The target was the Lin1298 protein, possibly a single domain of it, with the sequence: MMNLKNIFEKWGYGHLKEEIEDLEDGYEVVINVVDRDTFNLMNDLNESTKFTVYEDCINDTITIAHS

The starting binder was a nanobody (VHH) of 126 residues: EVQLVESGGGLVQPGGSLRLSCAASGRTISGNAMAWYRQAPGKGRELVAGITRRGRTNYADSVKGRFTISRDNAKNTLYLQMNSLRPEDTAVYYCVASDKSSYSDGWLPESYVNYWGQGTLVTVSS

Predicted structure:
Amino acid sequence: MMNLKNIFEKWGYGHLKEEIEDLEDGYEVVINVVDRDTFNLMNDLNESTKFTVYEDCINDTITIAHS
Amino acid sequence: EVQLVESGGGLVQPGGSLRLSCAASGRTISGNAMAWYRQAPGKGRELVAGITRRGRTNYADSVKGRFTISRDNAKNTLYLQMNSLRPEDTAVYYCVASDKSSYSDGWLPESYVNYWGQGTLVTVSS
Repeated sequence: MMNLKNIFEKWGYGHLKEEIEDLEDGYEVVINVVDRDTFNLMNDLNESTKFTVYEDCINDTITIAHS
Repeated sequence: EVQLVESGGGLVQPGGSLRLSCAASGRTISGNAMAWYRQAPGKGRELVAGITRRGRTNYADSVKGRFTISRDNAKNTLYLQMNSLRPEDTAVYYCVASDKSSYSDGWLPESYVNYWGQGTLVTVSS
């Protein structure tokens, strides 16, 4: 099973516990883009094939949805 | 289909308090991030306060310490307690909801709002 907590912690996002738990529960969440590590998180999640991650360049966010 | 209906607006003196309510109908919104927006006459909409599915809150700097957002998922209702009201708080207040459950560190951008209430007018004047 993919370990969301470890992926988030790898890029400095381990503090987003609510978002991690909501993703585990099947919800979609939005992450604010703050630096290149946000995009690295996006890439790791997209490579997992369990998630589809969309970038919104207008609002500087990524949306994490389930595939 | 979700409908959001605000209530509790009115005329209040500076320093006073109001509690806004937002009743949701059509379906339960317990999985949704929600927020209050406001629009003063002649100005754009601004985000006042937001709350995630799990209850994490964020506030505009201008209202921190004075306003409290809360939700009661059993009643399918969102609240805004407004204390120490100032004339600058005069606006139409809108209840909003998003299909997303939460935001990291952020505001609910207007483009992510899926449902808007009709608005309730708050006037703070002597």

The site on the target combined the acidic helical residues E18, E19, E21, D22 and D25 with a strand running through V29, V30, I31 and N32. Further strand residues D56, T61 and T63 and loop residues L16, Y27, E28 and N59 completed it. Residue numbers run sequentially along each chain and follow no antibody numbering scheme.

None of these binders was made or assayed; all structures and binding effects were computed. Each mutant was built from, and compared with, the best design so far, called the incumbent. The first incumbent was the starting nanobody, which could not be placed on the target with confidence.

The first mutant carried S101T in the binder's CDR3, and the substitution was predicted to be tolerated, with no clear gain. Threonine kept the hydroxyl of serine and added a methyl group. Neither version had a reliable binding geometry, so there were no contacts to compare, and the starting design remained the incumbent.

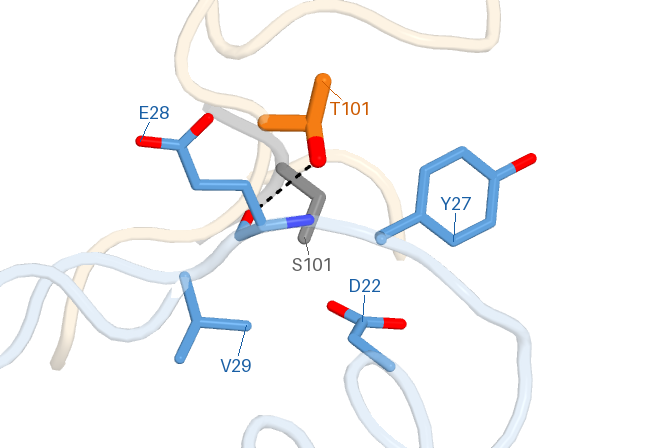
Binder substitution S101T, with the old side chain in gray, the new one in orange, and target residues D22, Y27, E28 and V29 in blue. Here and below, any dashes link polar atoms that lie close in one sampled model; the text follows the consensus of the predictions, so the two can differ.

With G55Y in CDR2, predicted binding was reduced. Glycine allows backbone angles that a tyrosine adopts poorly, so the loop may have been strained. The complex was uncertain both before and after, however, and no contact could confirm this. G55 was kept.

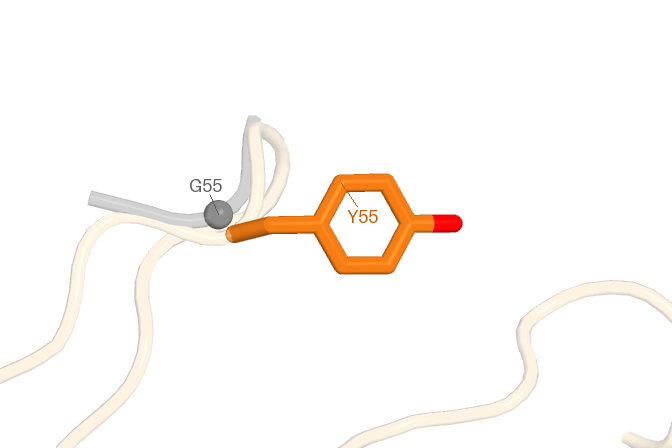
Binder substitution G55Y, with no target residue near enough to be drawn.

The predicted effect of Y103R in CDR3 was negative. An arginine might have seemed a natural partner for so acidic a target, but exchanging the aromatic ring for a positive charge left the nanobody without a settled position. The cause of the decline was unresolved, and Y103 stayed.

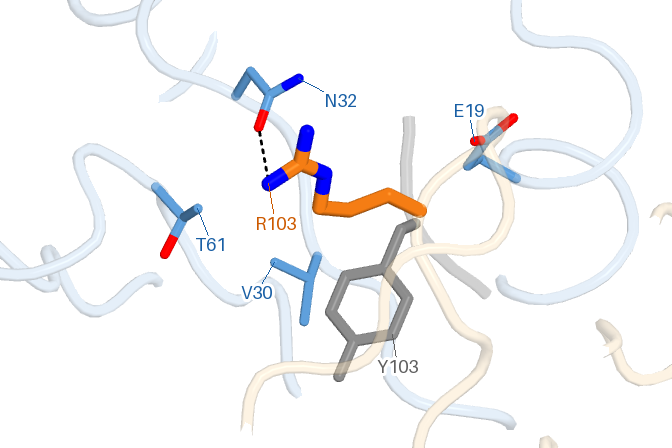
Binder substitution Y103R with target residues E19, V30, N32 and T61.

D105T, also in CDR3, was expected to enhance affinity. The nanobody now took up a defined position, in which T105 hydrogen-bonded to target N32 through both backbone and side chain. Removing a carboxylate plausibly eased repulsion from the acidic target, and the β-branched threonine may also have favored an extended backbone beside the target strand. This mutant became the incumbent.

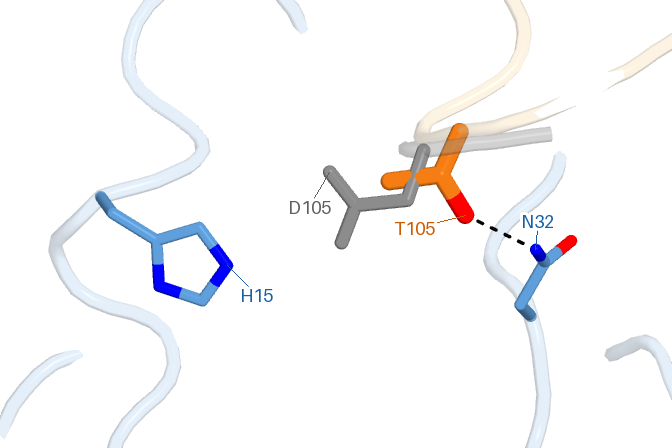
Binder substitution D105T with target residues H15 and N32.

T52G in CDR2 was predicted to be damaging. In the incumbent, T52 lay against target E18 and made a hydrogen bond to it; with glycine, the complex could no longer be modelled reliably. The likely lesson was that a hydroxyl on a short, branched side chain suited this glutamate, and glycine supplied neither the bond nor the packing. The substitution was discarded.

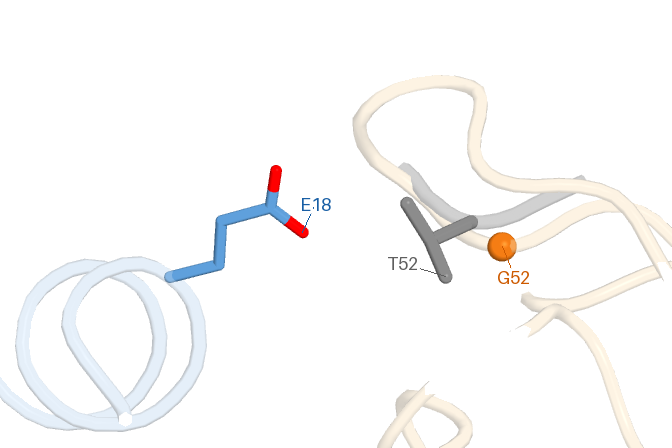
Binder substitution T52G with target residue E18.

When S101A and N114D were introduced together in CDR3, the modelled interface improved. S101 had hydrogen-bonded to target D22 and to the backbone of E28. A101 gave up those side-chain bonds, but retained the contact with Y27 and the main-chain hydrogen bond with E28, and it rested against D22. Position 114 made no lasting contact with the target as either residue.

Elsewhere, binder T105 exchanged a hydrogen bond with target N32 for packing, and hydrogen bonds from binder R53 to target Y27 and from binder S102 to target E19 disappeared. A design could therefore improve while losing hydrogen bonds. Neither substitution was examined alone, so the credit could not be assigned, and both passed into the new incumbent alongside D105T.

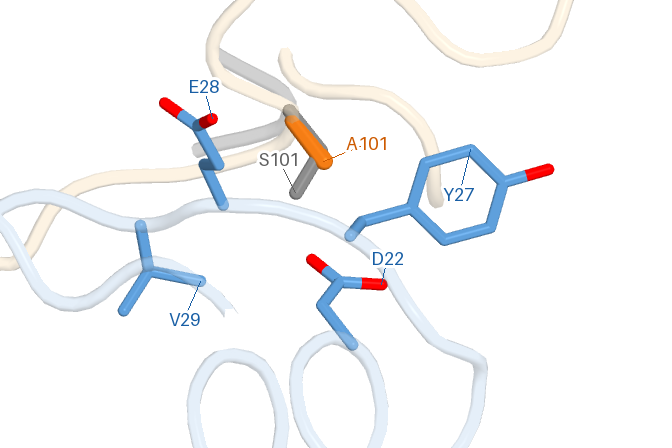
Binder substitution S101A with target residues D22, Y27, E28 and V29.

The CDR3 pair S102K and P109Y was expected to reduce affinity greatly. Binder S102 had sat between the target's helix and strand, touching E18 and E19, hydrogen-bonding to D22 and pairing its backbone with that of V30. Binder P109 had rested on target N59. With both enlarged, no dependable arrangement of the complex remained. Crowding at either position could have been responsible, and this mutant could not distinguish them. Neither change was kept.

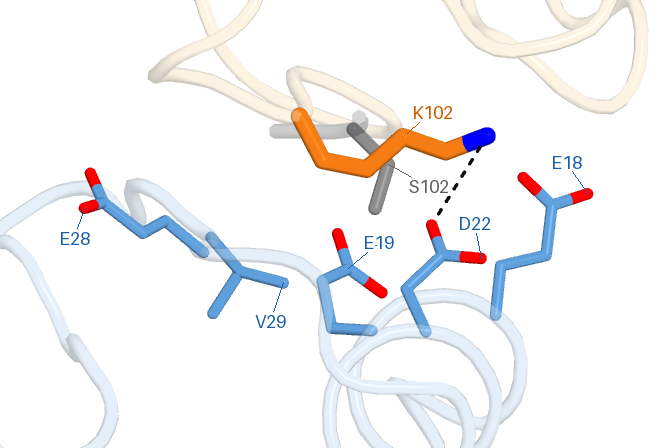
Binder substitution S102K with target residues E18, E19, D22, E28 and V29.

Predicted binding was essentially unchanged by D99T in CDR3. The aspartate had no persistent partner on the target, and the threonine only grazed E28, while binder Y112 picked up a contact with target N59. Here the same exchange that had helped at position 105 brought no benefit, probably because position 99 lay at the margin of the interface. The incumbent stood.

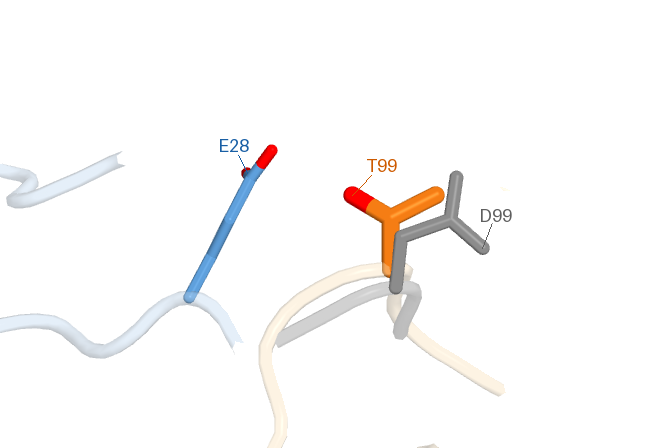
Binder substitution D99T with target residue E28.

G31Y in CDR1 was combined with R54V in CDR2, and the modelled interface deteriorated sharply. G31 had only brushed target Y27, whereas R54 had lain along E18 and E21 and formed salt bridges with E21, D22 and D25. The mutant had no well-defined placement. The lost salt bridges were a tempting explanation, but a tyrosine with too little room, or a β-branched valine that distorted CDR2, could equally have done the harm. Both substitutions were dropped.

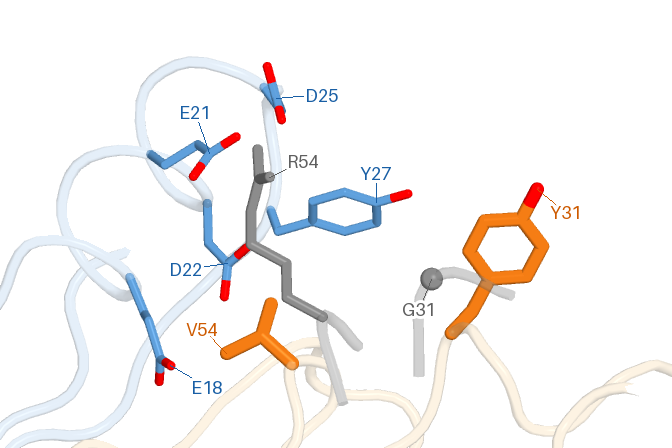
Binder substitutions R54V and G31Y with target residues E18, E21, D22, D25 and Y27.

W107E in CDR3 was predicted to be advantageous. Neither tryptophan nor glutamate held a steady contact with the target, so direct interactions did not explain the gain. Further along the loop, however, binder Y112 now packed against target N59 and T63. Replacing a bulky aromatic group with a readily solvated one may have let CDR3 settle differently, and the added negative charge was apparently acceptable away from the contact surface. W107E joined the incumbent.

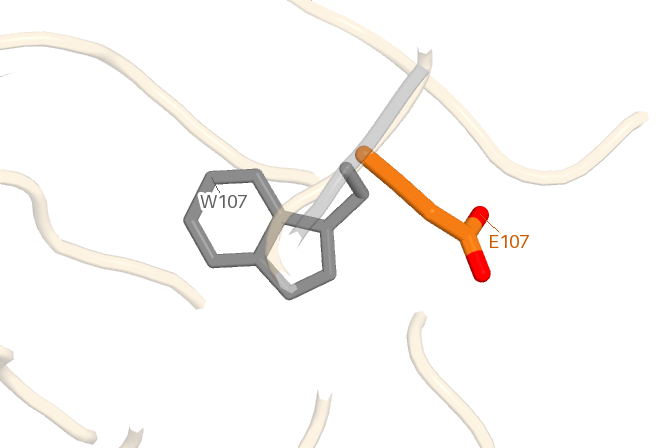
Binder substitution W107E, with no target residue near enough to be drawn.

S102K on its own had a strongly negative predicted effect. The serine had fitted against target E18 and E19 while bonding to D22 and the V30 backbone, and with lysine the binding geometry became uncertain. The surrounding carboxylates should have welcomed a positive charge, which suggested that lack of space or loss of the hydroxyl mattered more. S102K was thus probably sufficient to account for the earlier result with P109Y, although the effect of P109Y itself remained unknown.

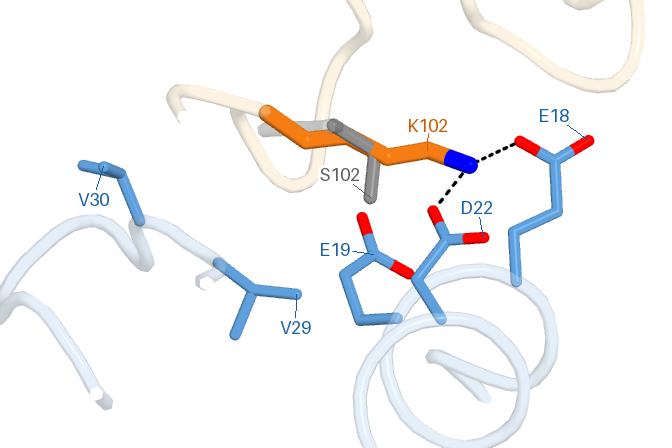
Binder substitution S102K with target residues E18, E19, D22, V29 and V30.

With S102I, predicted binding was greatly reduced. Once more the nanobody lost its defined position. Isoleucine could not reproduce the serine's hydrogen bond to target D22, and it would presumably have pushed a branched hydrocarbon among charged groups, just where the binder backbone approached V30. The incumbent kept its serine.

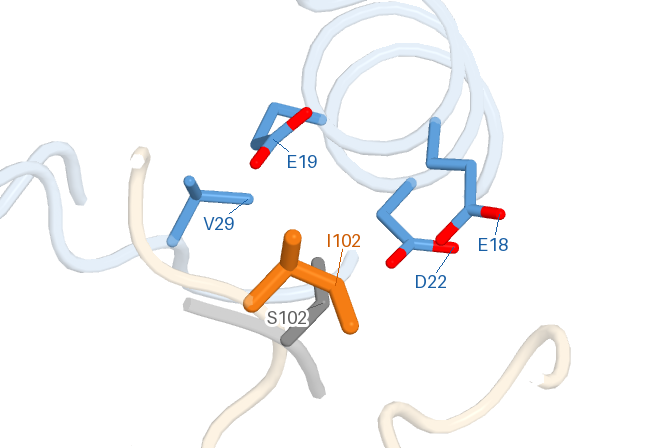
Binder substitution S102I with target residues E18, E19, D22 and V29.

R56Q in CDR2 was predicted to be severely damaging. R56 had packed against target E18 and formed salt bridges with E18 and E19; glutamine preserved the packing but not the bridges. The disturbance spread, as binder S102 and Y103 lost interactions with E19 and binder P109 left target N59. New packing of binder T52 against E18 and a backbone hydrogen bond from binder S104 to E19 did not compensate. Since a long, polar, neutral residue was inadequate, the positive charge appeared to be what mattered, and R56 was retained.

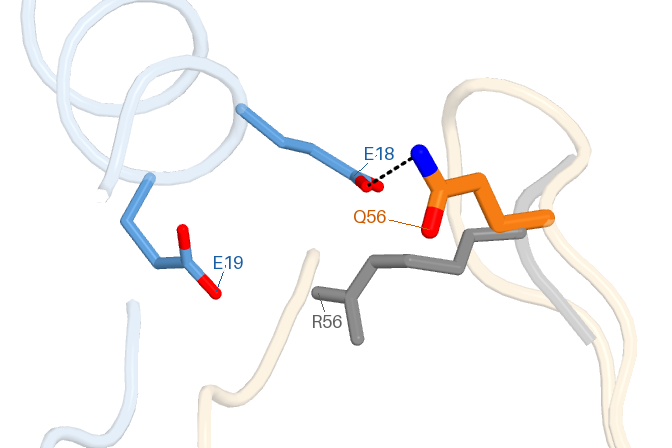
Binder substitution R56Q with target residues E18 and E19.

The substitution S102F in CDR3 was expected to reduce affinity by a wide margin. The serine's contacts with the target helix and with V30 gave way to a complex that could not be placed reliably, and the mutant was rejected. Charged, aliphatic and aromatic replacements had now fared alike. All were larger than serine and all lacked its hydroxyl, so a tight polar niche was the simplest inference, though size and hydrogen bonding were not separated.

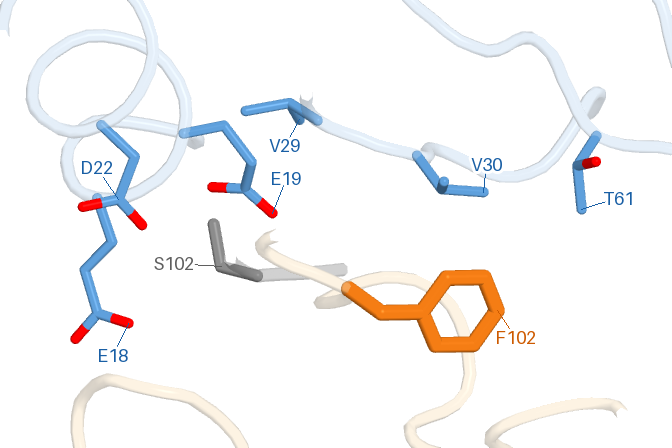
Binder substitution S102F with target residues E18, E19, D22, V29, V30 and T61.

R54G in CDR2 was predicted to be tolerated. Glycine gave up the arginine's packing and its salt bridges to target E21, D22 and D25, making only a backbone hydrogen bond to E18. Contacts of binder K100 with target V29 and binder Y112 with target T63 were also lost. Exposed salt bridges can contribute little once desolvation and side-chain ordering are paid for, and the backbone bond may have offset the loss.

In hindsight, the decline with G31Y and R54V was more plausibly due to the incoming tyrosine or valine than to the missing arginine. As glycine offered no clear gain, the incumbent kept R54.

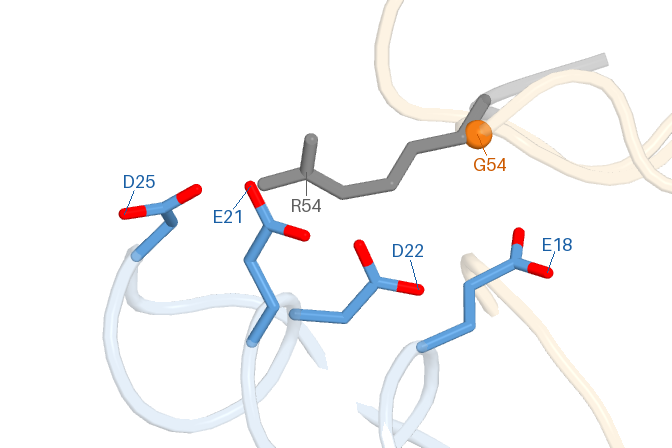
Binder substitution R54G with target residues E18, E21, D22 and D25.

For D99N in CDR3, the predicted effect was neutral. Aspartate and asparagine both made only glancing contact with target E28, and binder Y112 lost its packing against N59 at no evident cost. Together with D99T, this suggested that the charge at position 99 mattered little. The incumbent was unchanged.

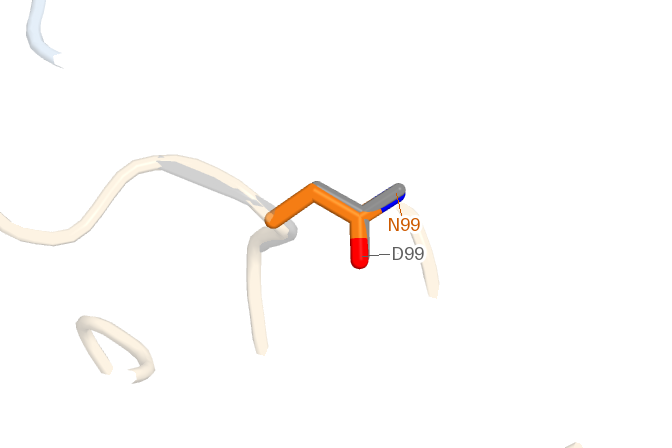
Binder substitution D99N, with no target residue near enough to be drawn.

With T52N in CDR2, the modelled interface deteriorated greatly. T52 had hydrogen-bonded to target E18, and the mutant could not be positioned with confidence. Asparagine can also donate hydrogen bonds, but its amide has a different reach and geometry, and it lacks the β-branch. Read alongside T52G, this pointed to a need for the particular shape and hydroxyl position of threonine, which was kept.

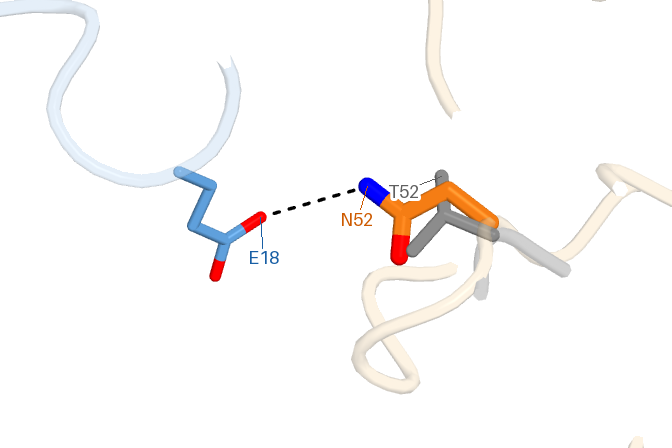
Binder substitution T52N with target residue E18.

The best design overall was the incumbent established by W107E, carrying S101A, D105T, W107E and N114D, all in CDR3. Its predicted binding was far better than that of the starting nanobody, although confidence in the modelled interface was only moderate. Its sequence was: EVQLVESGGGLVQPGGSLRLSCAASGRTISGNAMAWYRQAPGKGRELVAGITRRGRTNYADSVKGRFTISRDNAKNTLYLQMNSLRPEDTAVYYCVASDKASYSTGELPESYVDYWGQGTLVTVSS

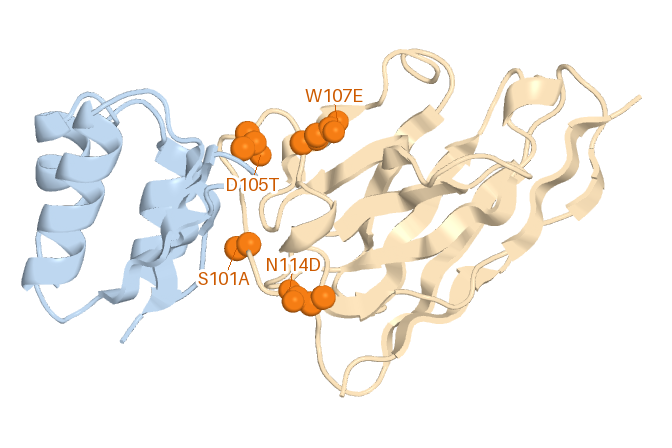
The whole final complex, with the target in pale blue, the binder in pale orange, and side chains that differ from the start as orange spheres.

Taken together, the predictions favored a binder that met the target's acidic helix with well-placed polar and basic residues in CDR2. The best supported were threonine at 52, bonded to target E18, and arginine at 56, bridging E18 and E19. Binder R53 paired with D22 and D25 but was never varied, while the salt bridges of R54 appeared dispensable.

In CDR3, the predictions favored small side chains where the two backbones met: binder A101 paired with target E28, and binder S102 and S104 with V30. Serine was strongly preferred at 102, and threonine was preferred over aspartate at 105, beside target N32. Binder K100 added a salt bridge to E28, P109 and S111 met N59, and Y112 lay over V30, D56, N59 and T63, although none of these was probed singly. The changes to avoid, on these predictions, were bulk at 102, loss of the charge at 56, glycine or asparagine at 52, tyrosine at 55, G31Y together with R54V, and positive charge added at 102 or 103 merely because the target was acidic.